Q: The site to discuss belongs to a PPOX class probable F420-dependent enzyme of the Rv3369 family, from Actinomycetes. Its most distinctive residue is an aspartate in a loop, which the starting antibody grips with two arginines. What are the sequences?

Target: MVTFEQTAQFRRRIADTIVWLTTVTSTGKPAPKPVWFVFDGESFLIFSEPGALKMKHIDANPNVALHFNIAPDGEDVLVVSGTAEVVPDVLPSTAPGYLDKYEAHYPRIGHDRDSVDATYSAAIRVTPTRSWGF

Starting antibody Fv, VH then VL: VH: QVQLVQSGAEVKKPGSSVKVSCKAFGGTFSIYVFSWVRQAPGQGLEWMGRIIPTSGYANYAQKFQGRVTLIADKSTNTAYMELSSLRSEDTAVYYCAGRPTITTKYSPDIWGQGTMVTVSS VL: DIQMTQSPSSLSASVGDRVTITCRASQGVLKAVAWYQQKPEKAPKSLIYAASNLQSGVPSRFSGSGSGTDFTLTISSLQPEDFATYYCQQIFYLVHTFGGGTKVEIK

Modelled complex:
């Protein structure tokens, strides 16, 4: 891992549909989950149901990793580590770029703008600190 | 530093509406979300709702759903709370409060001075 | 809307006493709890954010702790200027909720 920089690879990968958020459980175990995300130029924003286990994990231990799917040939590897915090008063519809990226998918998952805001009302901010990839 | 200045005291009759203003001075209006909190005489704080000024998205406590409307006017840096169908139990001091967004998480909350609304016949 | 049950509703204490105020949420709110001080005829003042972090300018005799459902505000050595009413608030859910308040009176 090296100090995080917004490389050309990173800038391309923020357009990906999902990233894998790995949190640490109360017993110190890694728990990866695929999540939707946006990057605001400094940090990631991820939205979750308030009762999801990842929320409790982050509240107890802020250390997280984000990794992207690799290309089918095993190339295009990018892993980012950082710290997560639960932040109030940030919603999917009010986060810059979130509607642009995801709103077209809402009907497919049985949602609209209002129901996504009500369901995924817990915001997680991940501040990157280190990364590696090829 | 941002200051919040609220409109003056009002006396209202039952069944009418009141609209309280909260003007922000000395800073960027859009880095805050604005909550409205009321306090009846001798009673505790009661959260009414919150508005995010960049989108106009508002969320209300169940008790006030259908009677309260929150508005943010970015062009005048002013938030508004309108409460309709007033009753005597709506007699209270009404506060606006600005909570920093995630980009300003260490900035203190800011509170208006309060607006007394009295509902009597 | 979730409830925040605050206790005690009032207390009397002497200057120098350790004061403890508790707040219980009806369901888990992680660390998304704030504490406020309110003096008569004044707007509330923020003391603590995220359960345990002191707001800028708040004296170090104030402290907060807790996560999940149980939260505590402590004043380690009560001062005359600490005569006030104290409120907890959860801000984890879309509808924020205040506790009922604790009036601290100086003997």
């Amino acid at each position: 891992m090296v100090t995080f920089e917004q490389t050309a690879q990173f800038r391309r990968r923020i357009a990906d549909t999902i990233v894998w958020l790995t949190t640490v459980t109360s017993t110190g175990k890694p728990a990866p989950k695929p999540v939707w995300f946006v990057f605001d130029g400094e940090s990631f924003l991820i939205f979750s149901e308030p009762g999801a286990l990842k929320m409790k994990h982050i509240d107890a231990n802020p250390n997280v990793a984000l990794h992207f799917n690799i290309a089918p040939d095993g190339e295009d590897v990018l892993v980012v580590s950082g710290t997560a915090e639960v932040v109030p008063d940030v919603l999917p519809s009010t986060a810059p770029g979130y509607l642009d990226k995801y709103e077209a998918h809402y009907p497919r998952i049985g949602h609209d703008r209002d129901s996504v805001d009500a369901t995924y009302s817990a915001a997680i901010r991940v501040t990157p600190t280190r990364s590696w990839g090829f | 530093q941002v200051q919040l200045v609220q409109s003056g005291a009002e006396v209202k009759k039952p069944g009418s509406s009141v609209k309280v203003s909260c003007k922000a001075f000395g800073g960027t209006f859009s880095i805050y979300v604005f909550s409205w909190v009321r306090q009846a005489p001798g009673q505790g704080l009661e959260w009414m709702g919150r508005i995010i000024p960049t989108s106009g998205y508002a969320n209300y406590a169940q008790k006030f759903q259908g009677r309260v409307t929150l508005i943010a006017d970015k062009s005048t840096n002013t938030a508004y709370m309108e409460l309709s169908s007033l009753r005597s139990e709506d007699t209270a001091v009404y506060y606006c409060a600005g909570r920093p967004t995630i980009t300003t998480k260490y900035s203190p909350d800011i509170w208006g001075q309060g607006t007394m609304v009295t509902v009597s016949s | 809307d979730i409830q925040m049950t605050q206790s005690p509703s009032s207390l009397s204490a002497s200057v120098g006493d350790r004061v403890t105020i508790t707040c219980r949420a009806s369901q888990g709110v992680l660390k998304a709890v704030a504490w406020y001080q309110q003096k008569p005829e004044k707007a509330p003042k923020s003391l603590i954010y995220a359960a345990s972090n002191l707001q800028s300018g708040v004296p170090s005799r104030f402290s907060g702790s807790g996560s999940g459902t149980d939260f505590t505000l402590t004043i380690s050595s009560l001062q005359p200027e600490d005569f006030a009413t104290y409120y907890c608030q959860q801000i984890f859910y879309l509808v924020h909720t205040f506790g009922g308040g604790t009036k601290v009176e100086i003997k």

Q: Where is that aspartate, and what else does the starting design touch?

A: It is D89, in the loop running from P88 to L91. Residues with H: or L: belong to the antibody's heavy or light chain, numbered sequentially along each chain; those without a prefix belong to the target. H:R50 in CDR-H2 and H:R99 in CDR-H3 both form salt bridges with D89, and H:V33 in CDR-H1 packs against it. H:I52 and H:Y57, both in CDR-H2, rest on T94 and L91. On the light chain, L:K31 in CDR-L1 and the framework residue L:S67 hold a second acid, D59, which lies in a helix. L:L30 covers M55, K56 and D59, while L:I91, L:F92, L:Y93 and L:L94 in CDR-L3 line a mostly nonpolar strip including P50, V86, P88, L91 and A122. Nothing here has been measured at the bench: the structures and every effect on binding are a model's predictions.

Q: Take H:S55->T/L:L30->R/L:K31->N, one substitution in CDR-H2 and two in CDR-L1. How does this design fare?

A: It is predicted to be strongly harmful, so the template stays the starting design. There, H:S55 only grazes T94, L:L30 packs on M55, K56 and D59, and L:K31 both packs on D59 and hydrogen-bonds with it. The model finds no dependable placement for the variant, so its new contacts are unknown. One likely factor is the loss of the lysine's positive charge beside D59, but the three substitutions cannot be separated.

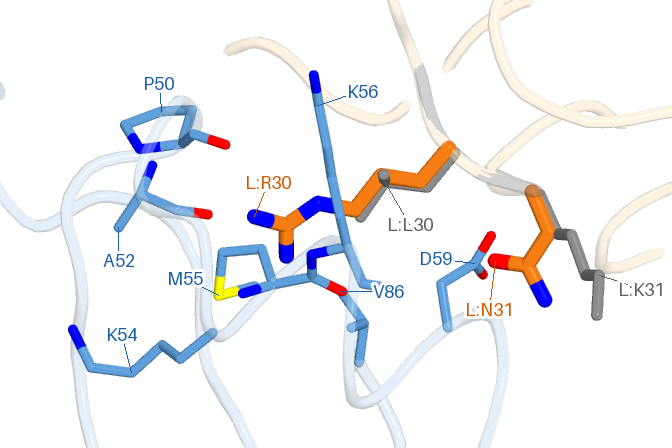
L:L30->R and L:K31->N near P50, M55, K56, D59 and V86, with the old side chains gray, the new ones orange and the target's residues blue; the variant is laid onto the earlier design's pose. Throughout, dashed lines are the polar contacts of just the one model drawn; a bond that most other predictions lack is treated as absent in the text.

Q: Next, H:I102->L/H:K105->S/L:L30->V, two substitutions in CDR-H3 and one in CDR-L1?

A: This one is computed to be favorable, and it becomes the template. H:I102 had only brushed R125; H:L102 packs on L45, V90 and P96. H:K105 had lain near E85, and H:S105 makes only slight contact with R125. L:V30 keeps M55 and D59, gives up K56 and adds V86. Elsewhere, L:K31 gains a salt bridge with D59 while losing some packing there, and L:H96 gains a hydrogen bond to D89. The added nonpolar contact around H:L102 probably helps, though no single substitution can be given the credit.

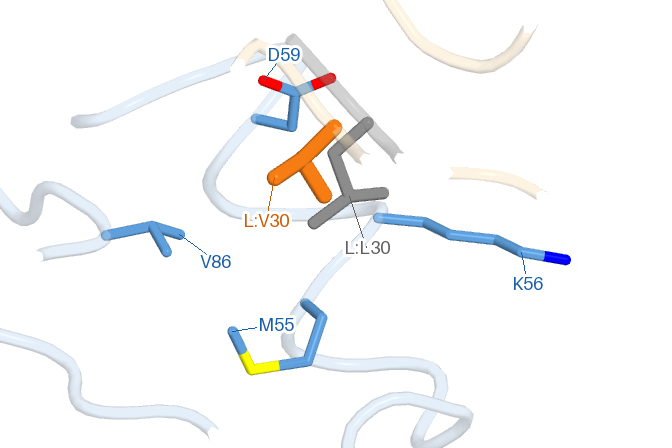
L:L30->V beside M55, K56, D59 and V86.

Q: What does L:I91->G do in CDR-L3?

A: It is predicted to be harmful, and the template is unchanged. L:I91 packs on P88; glycine, with no side chain to offer, leaves only a faint contact. The packing of L:V30 on M55 disappears as well. Since this is a lone substitution, the loss traces to position 91, plausibly because a nonpolar side chain is missing next to the proline.

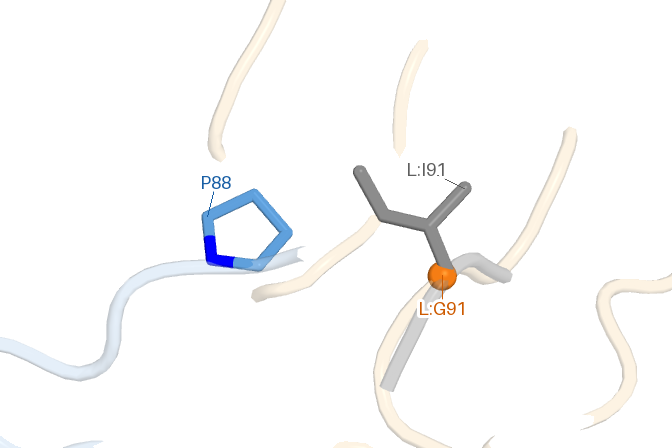
L:I91->G beside P88.

Q: And H:R50->Y, in CDR-H2?

A: That is computed to be highly unfavorable, so H:R50 stays. The arginine forms a salt bridge with D89. Tyrosine is large and can make polar contacts, but it is uncharged and cannot replace that salt bridge, which is the likely reason. The variant's own contacts can't be read, because its predicted placement is unreliable.

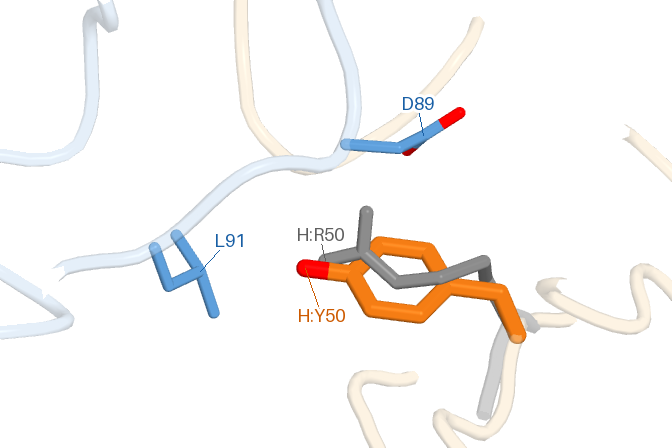
H:R50->Y near D89 and L91, with the variant laid onto the earlier design's pose.

Q: Then H:R50->K, which keeps the positive charge?

A: This substitution, too, is predicted to be severely harmful, and the template holds. Lysine could in principle pair with D89, yet the model gives no trustworthy pose in which it does. Taken with the tyrosine result, this suggests that charge alone is not enough here and that the arginine's larger, flat charged group matters.

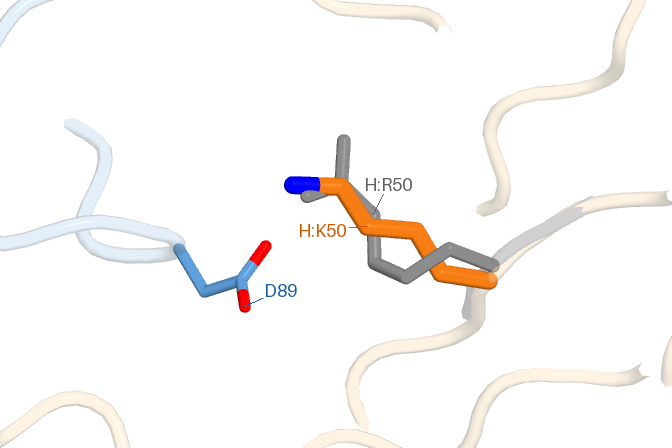
H:R50->K near D89, with the variant laid onto the earlier design's pose.

Q: Consider H:S55->G/H:S105->G, one glycine in CDR-H2 and one in CDR-H3.

A: The pair is predicted to be helpful, and both glycines pass into the template. Neither serine was doing much: H:S55 skimmed S93 and T94, and H:S105 skimmed R125. Neither glycine keeps a lasting contact with the target. The contacts therefore don't explain the gain, nor do they show which glycine matters; they show only that little was given up.

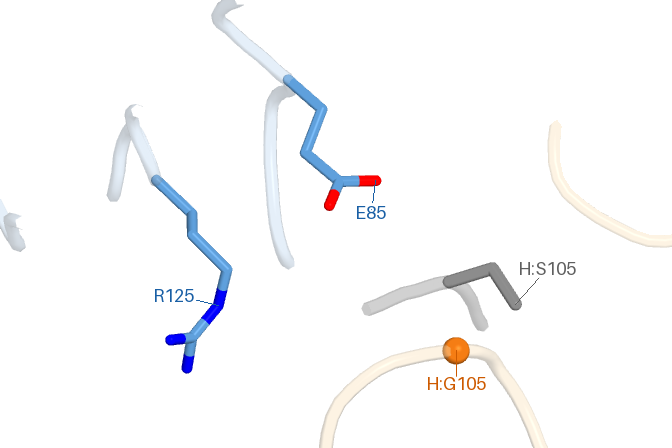
H:S105->G near E85 and R125.

Q: How about H:Y57->L in CDR-H2?

A: It is predicted to be harmless, with no clear change either way, so the tyrosine remains in the template. H:Y57 has only light contact with L91 and D117, whereas H:L57 packs on L91. Leucine's nonpolar side chain suits L91, but that added packing brings no predicted advantage, perhaps because the tyrosine's lighter contacts were worth about as much.

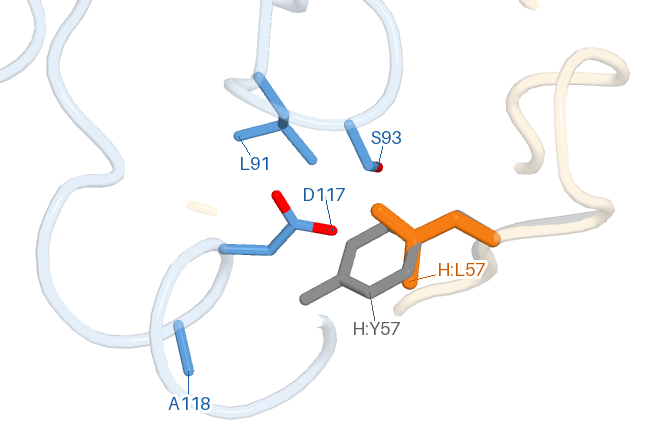
H:Y57->L near L91, S93, D117 and A118.

Q: Now H:L102->Y/H:Y106->T, both in CDR-H3?

A: The design is computed to be unfavorable, and neither substitution is kept. In the template, H:L102 packs on V90 and H:Y106 packs on P88. H:Y102 manages only weak contact with V90 and T94, and H:T106 has no steady partner on the target. Losing nonpolar packing at both places probably contributes, but the shares of the two substitutions are unknown.

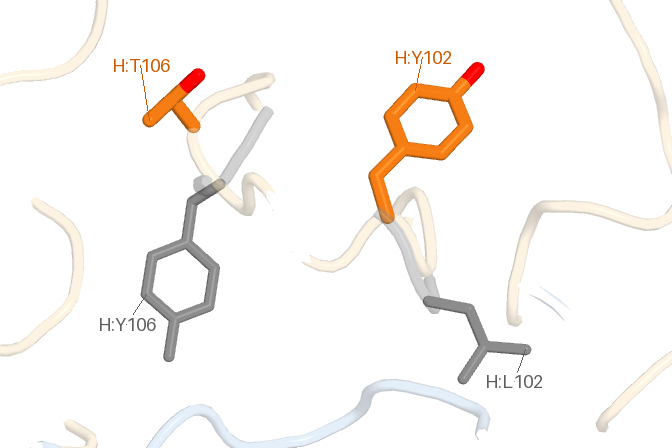
H:L102->Y and H:Y106->T, with the old binder laid onto the new pose and no target residue close enough to be drawn.

Q: What of H:L102->F/L:L94->F, a phenylalanine in CDR-H3 and another in CDR-L3?

A: Together they are predicted to be very harmful, so both leucines stay. The contacts alone would not suggest it: H:F102 still packs on V90, as H:L102 did, and L:F94 reaches D89 and L91 as well as the S121 that L:L94 already covered. The larger rings may fit poorly, but that is a guess, and the design doesn't show which one does the damage.

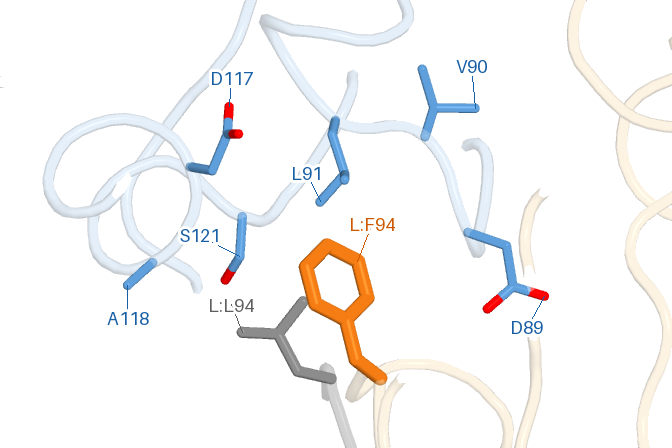
L:L94->F near D89, V90, L91, D117, A118 and S121.

Q: Next is H:L102->Y/L:K31->Q/L:Y93->I, spread over CDR-H3, CDR-L1 and CDR-L3.

A: This design is computed to be strongly unfavorable, and the template carries on as before. H:L102 packs on V90, L:Y93 packs on P50, and L:K31 holds D59 through a salt bridge and hydrogen bonds. Glutamine is polar but neutral, so it cannot form that salt bridge, which may be part of the trouble. No reliable pose is available for the variant, and the three effects remain entangled.

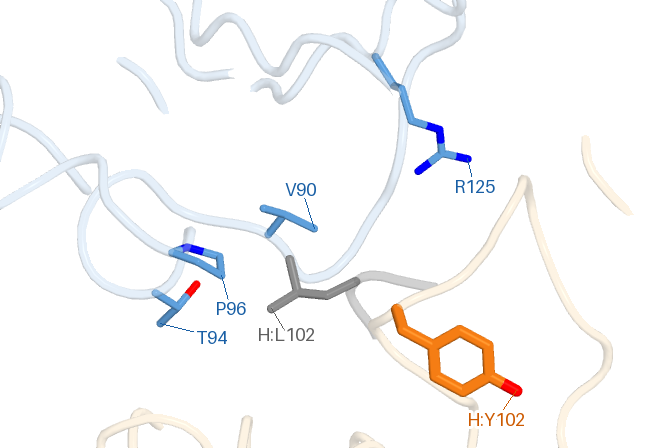
H:L102->Y near V90, T94, P96 and R125.

Q: And H:R99->M/L:V30->Y, in CDR-H3 and CDR-L1?

A: The prediction is again sharply harmful, and nothing is carried forward. H:R99 makes the second salt bridge with D89, and L:V30 packs on M55, D59 and V86. Methionine has no charge to offer D89, a likely cost. The tyrosine's part is unclear, since the modelled placement is too uncertain to interpret and the two substitutions came together.

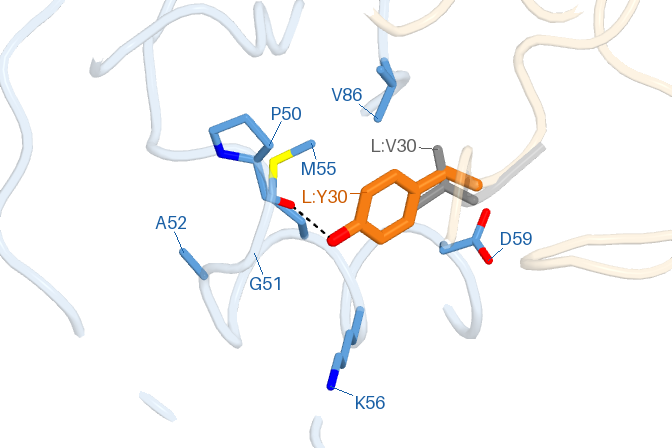
L:V30->Y near P50, G51, A52, M55, K56, D59 and V86.

Q: What happens with H:T101->V in CDR-H3?

A: It is predicted to be helpful, and H:V101 joins the template. The residue lies at the edge of P88, D89 and V90, making the same light contacts before and after. The contact list therefore doesn't account for the gain. Valine is close to threonine in size but swaps a hydroxyl for a nonpolar methyl, which may sit better near P88 and V90.

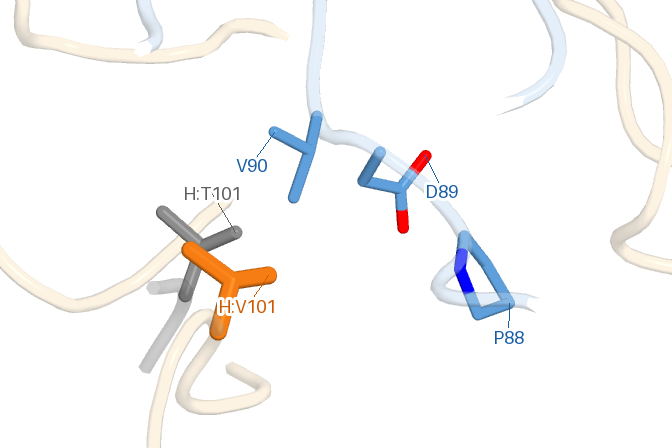
H:T101->V near P88, D89 and V90.

Q: Try H:I52->R/L:I91->W, in CDR-H2 and CDR-L3.

A: The pair is computed to be very unfavorable, so both isoleucines remain. H:I52 packs on L91 and T94, and L:I91 packs on P88. Putting a charged arginine where a nonpolar side chain meets L91 is a plausible fault, though the bulky tryptophan could be to blame as well. The model offers no firm placement that would settle it.

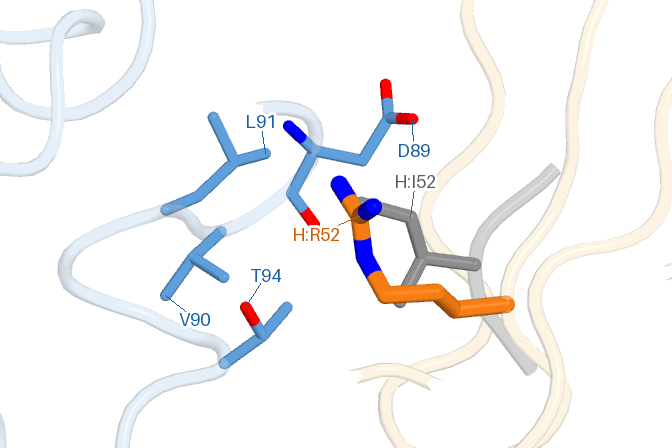
H:I52->R near D89, V90, L91 and T94, with the variant laid onto the earlier design's pose.

Q: How does L:F92->L fare in CDR-L3?

A: It is predicted to be harmful, and the phenylalanine is retained. L:F92 packs on P50, M55, V86 and A122; L:L92 keeps only P50. Across the interface, H:R50 also loses its packing on D89. Leucine is nonpolar too, so the likely shortfall is size: it is too small to cover what the aromatic ring covers.

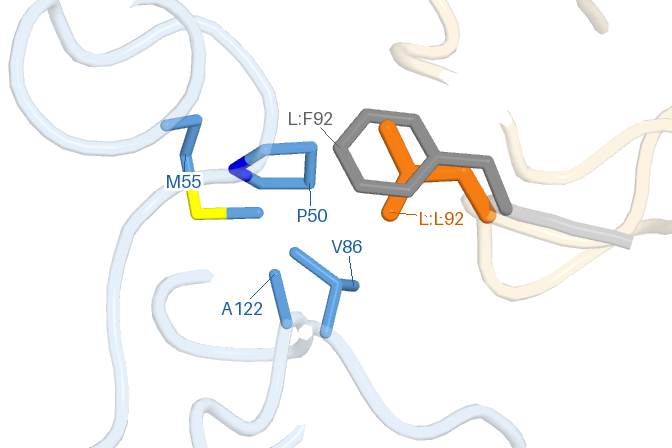
L:F92->L near P50, M55, V86 and A122.

Q: Returning to CDR-H2, what about H:Y57->V?

A: This substitution is computed to be favorable, and valine enters the template. H:Y57 packs on L91, while H:V57 packs on T94 instead. Leucine at this position was predicted to be neutral, so being nonpolar is not a sufficient explanation. Valine's smaller size may suit the spot, but the contacts don't prove it.

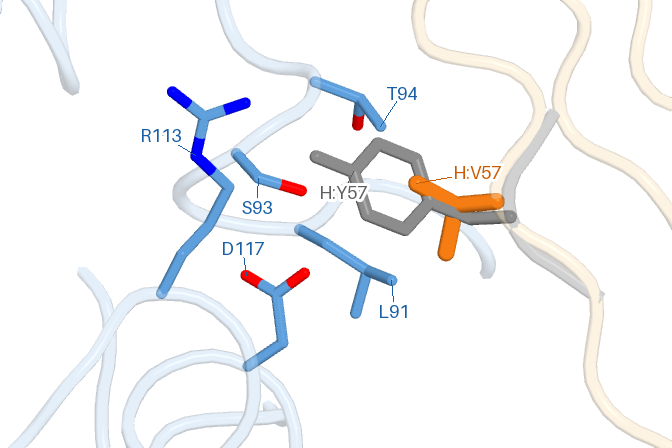
H:Y57->V near L91, S93, T94, R113 and D117.

Q: And H:T54->S, also in CDR-H2?

A: It is predicted to be harmless, essentially level with the template, which keeps its threonine. H:T54 packs on T94; serine, lacking the methyl group, scarcely reaches it. Meanwhile H:L102 gains packing on P96, which may offset the loss.

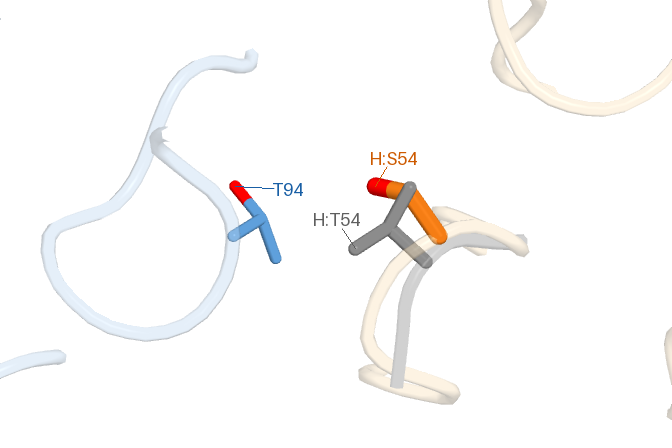
H:T54->S near T94.

Q: What about H:T54->L/L:F92->L/L:H96->R, with one substitution in CDR-H2 and two in CDR-L3?

A: The trio is computed to be heavily unfavorable, and the template stands. H:T54 packs on T94, L:F92 covers P50, M55, V86 and A122, and L:H96 hydrogen-bonds to D89. L:F92->L was predicted to be harmful by itself, so it probably contributes here. How much the other two add cannot be told, as the variant has no dependable pose.

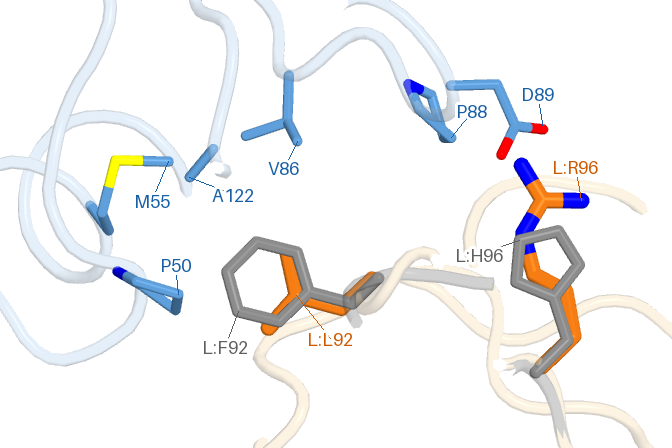
L:F92->L and L:H96->R near P50, M55, V86, P88, D89 and A122, with the variant laid onto the earlier design's pose.

Q: Which design is the overall best, and how does it differ from the start?

A: It is the template that took in H:Y57->V. Relative to the start it carries H:S55->G/H:Y57->V/H:T101->V/H:I102->L/H:K105->G/L:L30->V, and it is predicted to be far better. Both salt bridges to D89 remain. H:L102 packs on L45 and V90, and the backbones of H:L102 and H:T103 hydrogen-bond to R125.

Final antibody Fv, VH then VL: VH: QVQLVQSGAEVKKPGSSVKVSCKAFGGTFSIYVFSWVRQAPGQGLEWMGRIIPTGGVANYAQKFQGRVTLIADKSTNTAYMELSSLRSEDTAVYYCAGRPVLTTGYSPDIWGQGTMVTVSS VL: DIQMTQSPSSLSASVGDRVTITCRASQGVVKAVAWYQQKPEKAPKSLIYAASNLQSGVPSRFSGSGSGTDFTLTISSLQPEDFATYYCQQIFYLVHTFGGGTKVEIK

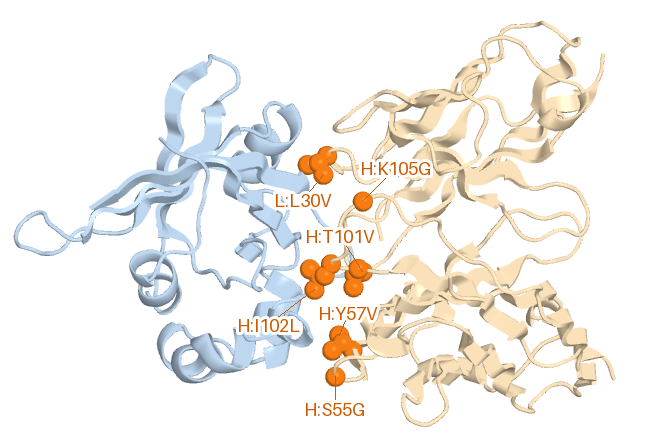
The whole final complex, with the target pale blue, the binder pale orange and the side chains that differ from the start shown as orange spheres.

Q: What, then, does this target want from a binder?

A: The predictions favor answering its two acids first. D89 calls for arginine at H:50, where neither lysine nor tyrosine is predicted to serve. Arginine at H:99 looks equally sensible, though its only replacement was tested alongside another. D59 is met by lysine at L:31; both designs that removed it were predicted to be much worse, but always in company.

Around those acids, the predictions favor nonpolar side chains of the right size. L:F92 should stay aromatic to span P50, M55, V86 and A122, and L:I91 should keep a side chain against P88. Leucine at H:102 suits V90 and its neighbors, with tyrosine and phenylalanine doing poorly in combined designs. Valine is favored at H:57 and H:101, and it sits in a favorable combination at L:30. H:54 tolerates serine, and glycine at H:55 and H:105 is favorable as a pair.

What to avoid is losing positive charge opposite D89 or D59, or trimming the nonpolar side chains at L:91 and L:92. Arginine at H:52 or L:30, and extra bulk at L:91 or L:94, also look risky, but those warnings come from mixed designs and deserve testing one substitution at a time.